Q: What is the target, and where does the binder sit?

A: It is the protein component of bacterial ribonuclease P, the enzyme that trims precursor tRNAs. The binder, a nanobody, sits on a helical surface that mixes hydrophobic and charged side chains. All structures and binding effects here are computed, not measured.

Q: The target sequence is: MVPKKQQGLSSGERIKSKKDFDELYSSGKILISSDQKIKAIYLIKENSEKAVKIAAVVSKKLGKAVWRNRVKRLIKEAYRLNKREIISSSINAGKNIKLIFSAYALSEKKNKKIGLNEIVPGVLEALSIIKKTL

The starting nanobody is: QLQLVESGGGLVQPGGSLRLSCEASGFTFSLYPMAWYRQAPGKQRELVAFINSDGQAMYADSVKGRFTISRDNAKNTVYLQMNSLRPEDTAIYYCAKFASLSSSEAKLYWGKGTPVTVSS

The predicted pose of the binder on its target:
């Protein structure tokens, strides 16, 4: 039976500050999933808090709010179900990771329905690649 | 060599149930997320259910509440319990392993599939 567990990501797991977003967009490393659907921008730092923080960002140009919010929700769910390994690796390596996930070659016009197929493989690939660099 | 062998497909009436199995070999099964995909005639393959190494699952909207993915790491097997089957569930069902850390190889590894037909 499902207990009263939190849904989604806690406050400590989310990128919230303008400073962090600005740093990621100016200095982050960019990876694009091989299916071309997910883009990740990430930074890895030493001597910081040993944590992984994420954001899901979907440009308004890609679709209407309902569509964009579904993309964000699917990204966050895919991360949440697959975050244990990268968090453990971050702690063991003594490193802090911040990353932005976004849609790349996806739009409501091209992909009116968005589901697991469009989101999950790219998120997992990005996490796997980033974990390997630690 | 890496192998994924699906079984349990067949012909079933609408409202019926099937349980698919996928036996995996050639890799450390317990470390990898697994998935079920399906491909209906004339359609693209779609991801139906996903399960991480800890047993937590995601589902396509079309099957939520009717399908359950599970895994048995001791038997290197992933399952798909399909209940309340509908004619639109008719497809070849493929087991898939999520892998590849190679940036040049973004592919899932697939089994050969097991056909499911839902027909009155």
């Amino acid at each position: 039976m499902v207990p009263k567990k939190q849904q989604g990501l806690s406050s400590g797991e989310r990128i919230k500050s303008k400073k962090d977003f600005d740093e990621l967009y100016s200095s982050g490393k960019i990876l694009i999933s091989s299916d071309q659907k997910i883009k990740a921008i990430y930074l890895i730092k030493e001597n910081s808090e040993k944590a992984v923080k994420i954001a899901a960002v979907v440009s308004k140009k890609l679709g209407k709010a309902v569509w964009r919010n579904r993309v964000k929700r699917l990204i966050k769910e895919a991360y949440r179900l697959n975050k244990r390994e990268i968090i453990s690796s971050s702690i063991n390596a003594g490193k802090n990771i911040k990353l932005i996930f976004s849609a790349y070659a996806l739009s409501e016009k091209k992909n009116k329905k968005i589901g697991l197929n469009e989101i999950v493989p790219g998120v997992l690939e990005a996490l796997s690649i980033i974990k390997k660099t630690l | 060599q890496l192998q994924l062998v699906e079984s349990g497909g067949g012909l079933v009436q609408p409202g019926g149930s099937l349980r698919l199995s996928c036996e995996a070999s050639g890799f450390t099964f317990s470390l990898y997320p697994m998935a079920w995909y399906r491909q209906a005639p004339g359609k693209q393959r779609e991801l139906v259910a996903f399960i991480n190494s800890d047993g937590q699952a995601m589902y396509a909207d079309s099957v939520k509440g009717r399908f359950t993915i599970s895994r048995d790491n001791a038997k290197n097997t992933v399952y798909l319990q399909m209940n309340s089957l509908r004619p639109e569930d008719t497809a070849i069902y493929y087991c898939a392993k999520f892998a590849s850390l190679s940036s040049s190889e973004a592919k899932l590894y697939w089994g050969k599939g097991t056909p499911v037909t839902v027909s009155s």

Numbering sequentially along each chain, not by an antibody scheme, I begin with the binder's Asn52 in CDR2, which hydrogen-bonds to the backbone of target Leu81. Is Asn52 to Thr good or bad news for binding?

A: Bad news: predicted binding suffers greatly against the template, meaning the best design so far. No reliable pose emerges. Threonine is shorter and may not reach that backbone.

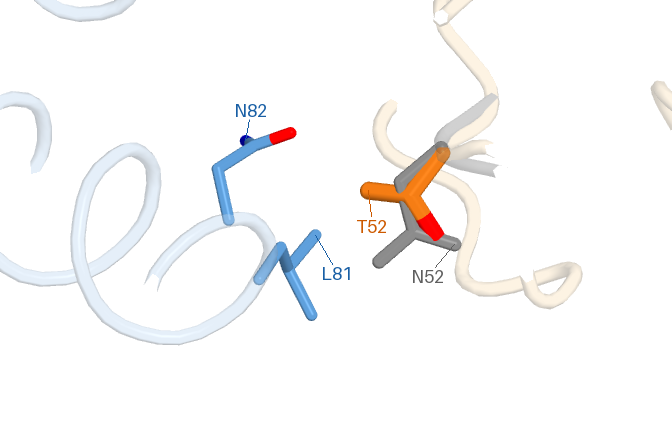
Asn52 to Thr, overlaid on the template's pose near target Leu81 and Asn82, with the old side chain gray, the new one orange and target residues blue. Only one of the repeated predictions is pictured each time, with dashes for its possible hydrogen bonds; the description keeps to bonds found in a majority of the models.

Q: How does Asn52 to His, replacing the same bond to target Leu81, compare with the template in affinity?

A: It is predicted to fall far short, and its placement is uncertain. Histidine can form hydrogen bonds, but its ring probably has unsuitable size and geometry here.

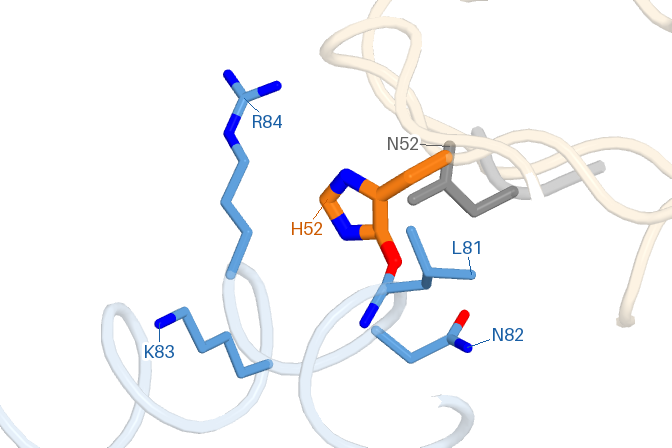
Asn52 to His, with target Leu81, Asn82, Lys83 and Arg84.

Q: Phe50 in CDR2 rests against target Asn82, Val120 and Leu124. What happens to binding with Phe50 to Met?

A: It is expected to drop sharply. The new contacts cannot be trusted, but a flexible chain may cover this largely hydrophobic patch less well than a flat ring.

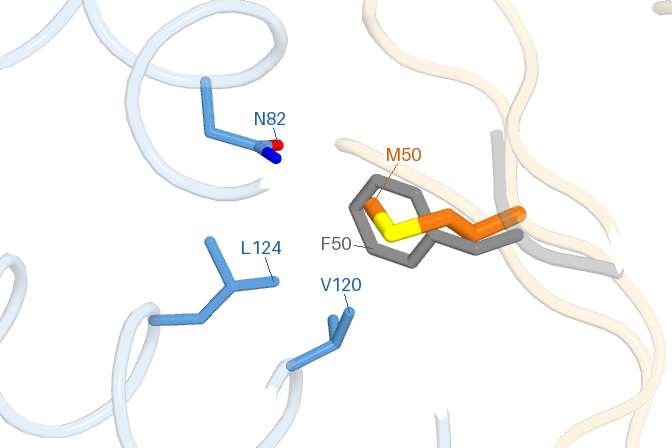
Phe50 to Met, with target Asn82, Val120 and Leu124.

Q: Gln56 in CDR2 lies against target Leu81. Does the Gln56 to Ile variant bind more tightly than the template?

A: No, modelled binding is much weaker, with no dependable pose. A hydrophobic residue seems a natural partner for leucine, but branching near the backbone may fit poorly where slender glutamine lies.

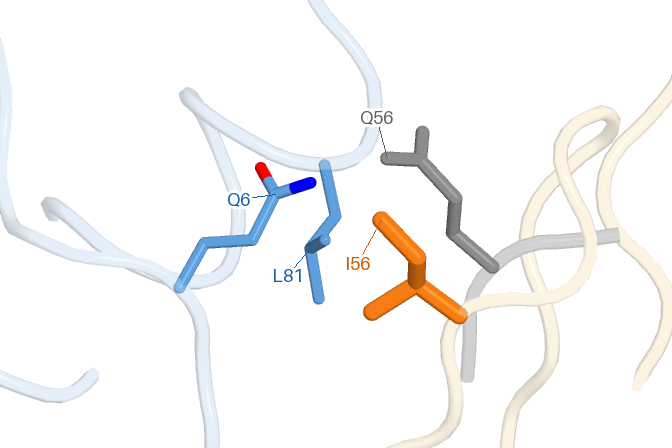
Gln56 to Ile, with target Gln6 and Leu81.

Q: Phe98 in CDR3 covers target Val120, Pro121 and Leu124. Is Phe98 to Leu good or bad news?

A: Bad news: computed binding suffers, and the binder's position is unclear. Leucine keeps the hydrophobic character but probably cannot replace the ring's broad face.

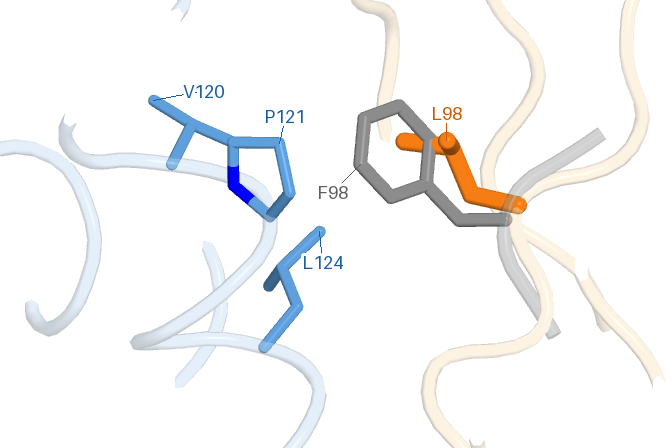
Phe98 to Leu, with target Val120, Pro121 and Leu124.

Q: Ala57 in CDR2 only grazes target Leu81. How does Ala57 to Tyr compare with the template?

A: Its predicted affinity falls well below the template's. No convincing complex forms in the model, perhaps because so large a ring crowds the loop.

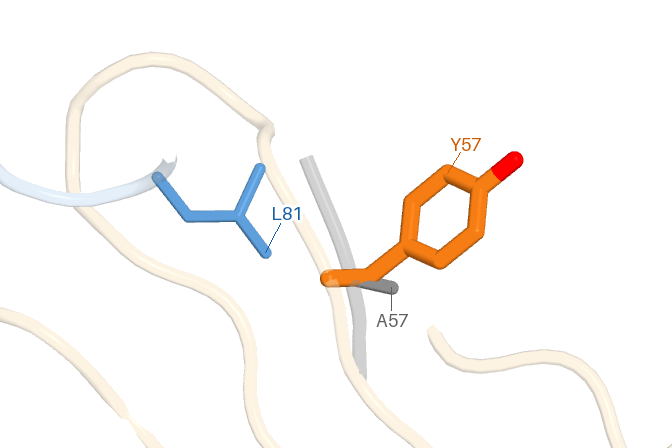
Ala57 to Tyr, overlaid on the template's pose beside target Leu81.

Q: Back at the binder's ring over target Asn82, Val120 and Leu124, what happens with Phe50 to Thr?

A: Predicted binding goes down steeply, leaving the pose unresolved. Like methionine, small polar threonine presumably cannot supply the ring's packing surface.

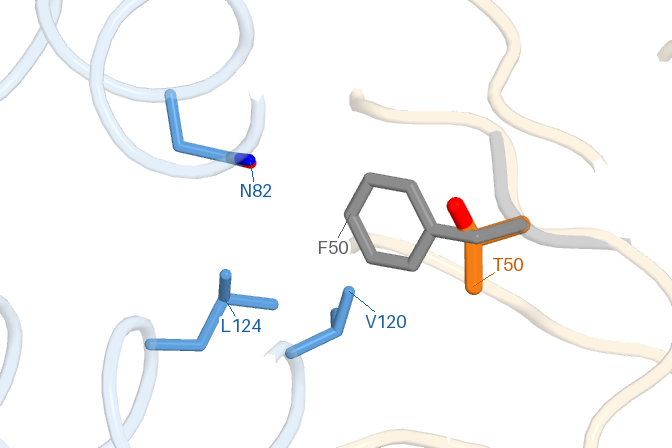
Phe50 to Thr, overlaid on the template's pose with target Asn82, Val120 and Leu124.

Q: Ala99 in CDR3 makes no lasting contact with the target. Does Ala99 to Pro tighten binding?

A: Yes, it is predicted to bind more tightly and becomes the template. Proline makes no consistent contact either, but the binder's Ser102 gains a backbone hydrogen bond with target Glu85. Proline restricts the backbone and may hold CDR3 in a useful shape.

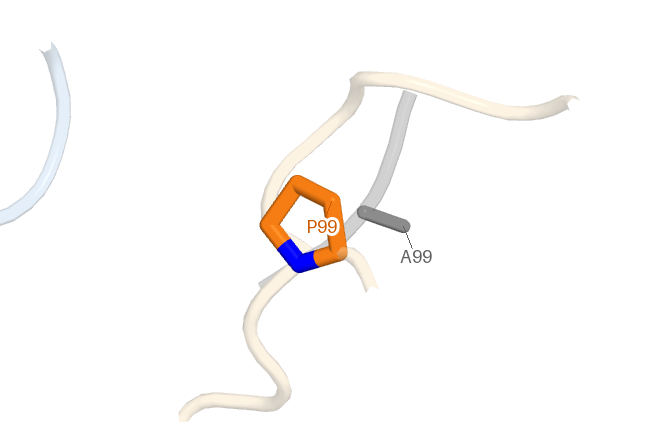
Ala99 to Pro, with no target residue near enough to draw.

Q: That proline stays clear of the target. Is Pro99 to Leu good or bad news?

A: Bad news: modelled binding weakens, so proline stays. Leucine also finds no regular partner. The binder's Leu47 gains a backbone hydrogen bond with target Asn117, but its Phe98 loses packing against target Val120, and its Leu101 loses a backbone hydrogen bond with target Lys131. This fits a loop-shaping role for proline.

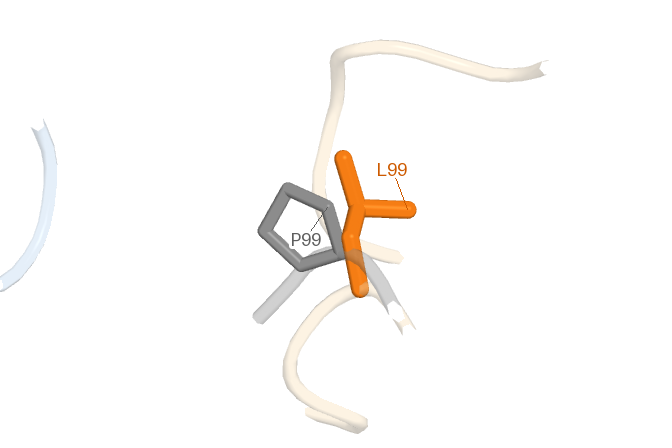
Pro99 to Leu, with no target residue within drawing range.

Q: How does Ala57 to Val, at the binder position that brushes target Leu81, compare with the template?

A: It falls short in predicted affinity. Valine still only skims that leucine, so the contacts do not explain the loss. Together with the tyrosine trial, it suggests limited room here.

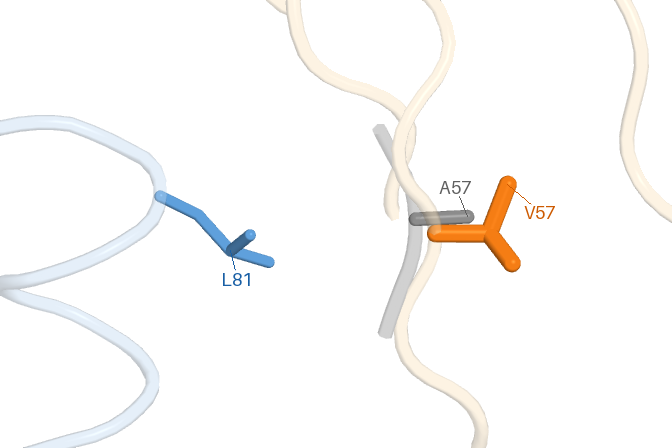
Ala57 to Val, beside target Leu81.

Q: Ala106 in CDR3 just reaches target Lys132. What happens with Ala106 to Leu?

A: Binding is expected to go up, and the mutation joins Pro99 in the template. Leucine settles against target Glu125 and Ile129. The binder's Leu47 loses its contact with target Pro121, and its Ser102 loses the backbone bond with target Glu85, but the added nonpolar packing plausibly outweighs both.

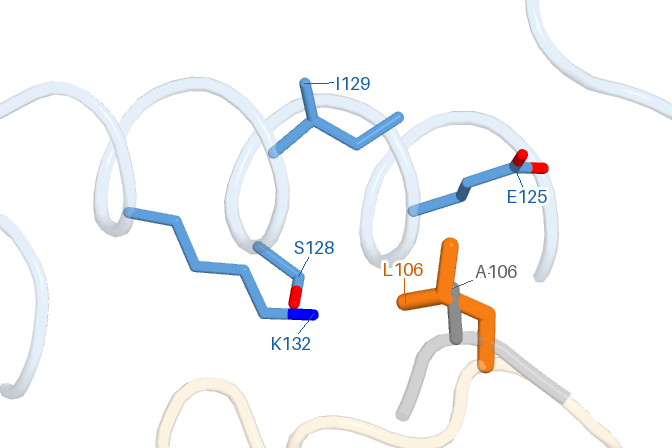
Ala106 to Leu, with target Glu125, Ser128, Ile129 and Lys132.

Q: The binder's Phe98 still spans target Val120, Pro121 and Leu124. Does Phe98 to Ile give tighter binding?

A: No, computed binding is far weaker, without a trustworthy pose. Both aliphatic replacements lose, suggesting that the ring's shape matters beyond its hydrophobicity.

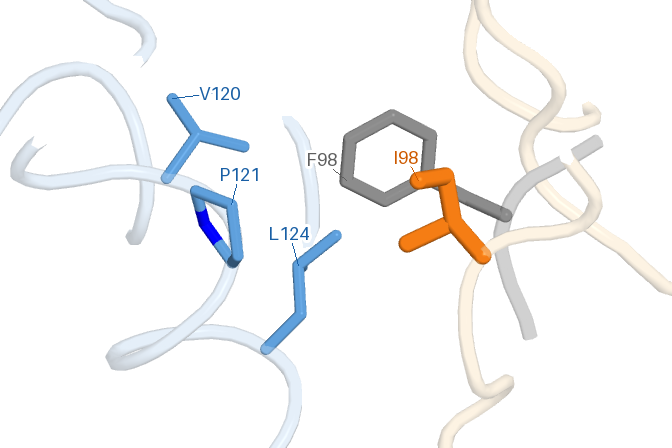
Phe98 to Ile, with target Val120, Pro121 and Leu124.

Q: Returning to the binder's hydrogen bond with the backbone of target Leu81, is Asn52 to Tyr good or bad news?

A: Bad news: predicted binding suffers heavily, and the arrangement is uncertain. As with threonine and histidine, the likely problem is losing asparagine's particular reach and bonding geometry.

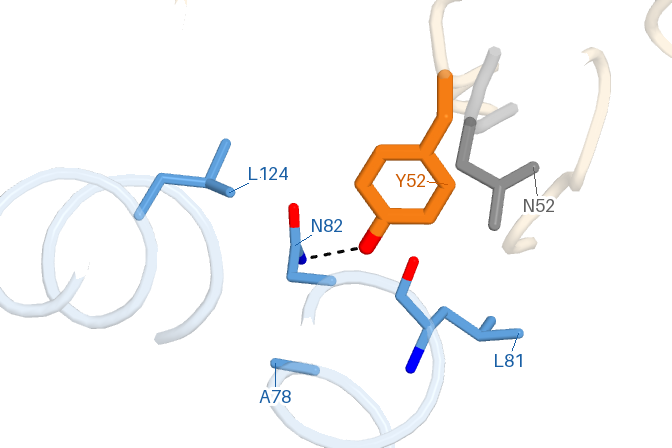
Asn52 to Tyr, with target Ala78, Leu81, Asn82 and Leu124.

Q: Leu108 in CDR3 has no persistent target contact. How does Leu108 to Ile compare with the template?

A: It outperforms the template in the predictions and is carried forward. Isoleucine meets target Pro121. Moving the branch point probably brings nonpolar surface within reach of that ring.

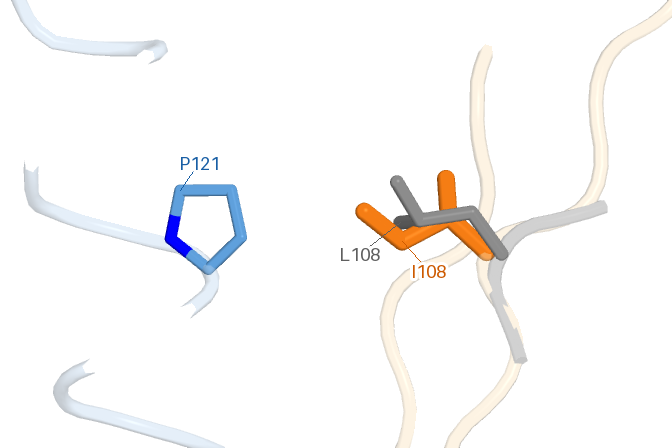
Leu108 to Ile, beside target Pro121.

Q: Leu101 in CDR3 makes backbone hydrogen bonds with target Glu85 and Ser128, and nestles against both, plus target Leu127 and Lys131. What happens with Leu101 to Tyr?

A: Modelled binding goes down sharply. Tyrosine keeps the bond to target Glu85 and the packing against Glu85 and Lys131, but loses target Leu127 and Ser128. Hydrogen bonds from the binder's Tyr37 to target Asn117 and its Ser102 to target Glu85 also disappear. The larger ring may fit poorly and shift the binder.

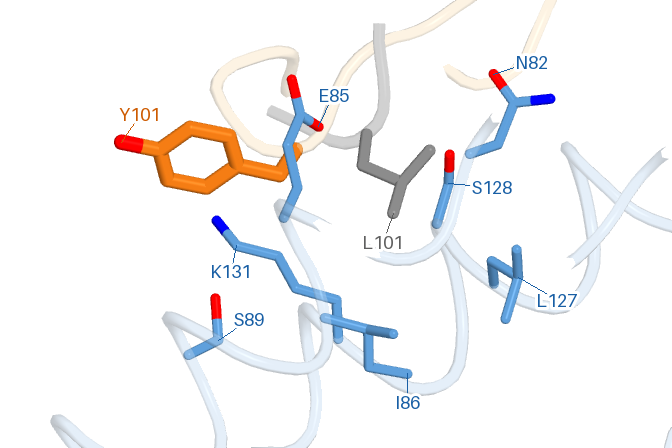
Leu101 to Tyr, with target residues including Glu85, Leu127, Ser128 and Lys131.

Q: Which design ranks best overall?

A: The one combining Ala99 to Pro, Ala106 to Leu and Leu108 to Ile. It is predicted to bind far better than the start, with a confidently modelled interface.

Its sequence is: QLQLVESGGGLVQPGGSLRLSCEASGFTFSLYPMAWYRQAPGKQRELVAFINSDGQAMYADSVKGRFTISRDNAKNTVYLQMNSLRPEDTAIYYCAKFPSLSSSELKIYWGKGTPVTVSS

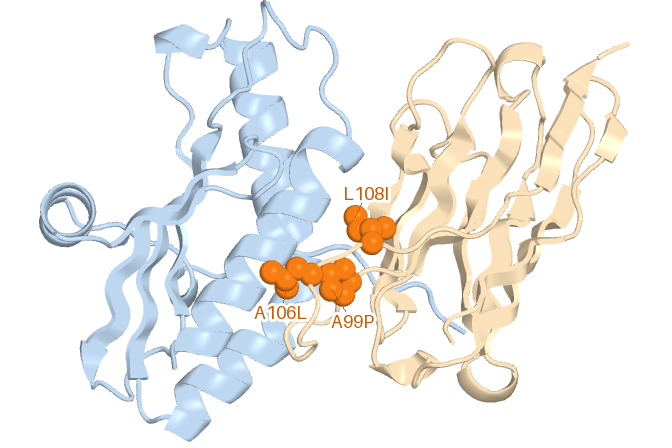
The whole final complex, with the target pale blue, the binder pale orange and side chains that differ from the start as orange spheres.

Q: What does this target want from a binder?

A: The predictions favor phenylalanine at binder positions 50 and 98, over target Val120 and Leu124. Around target Leu81, they favor the binder's Asn52 for its hydrogen bond, Gln56 for packing and a small Ala57. In CDR3, they prefer Leu101 against target Leu127 and Ser128, Ile108 against target Pro121, and Pro99, probably for loop shape. The binder's Leu106 is also favored, although its packing is not among the final model's contacts.

Other contacts are modelled but untested by mutation. The binder's Met58 and Leu47 pack around target Leu116, its Asp54 and Asp61 form salt bridges with target Arg84 and Arg70 respectively, and its serines 102 to 104 make hydrogen bonds along target Glu85, Lys131 and Lys132.

The predictions argue against trading the binder's two central rings for nonaromatic side chains, replacing Asn52, putting isoleucine at 56, or adding bulk at 57 or 101. They favor keeping that core intact and adjusting CDR3 positions that start with little or no target contact.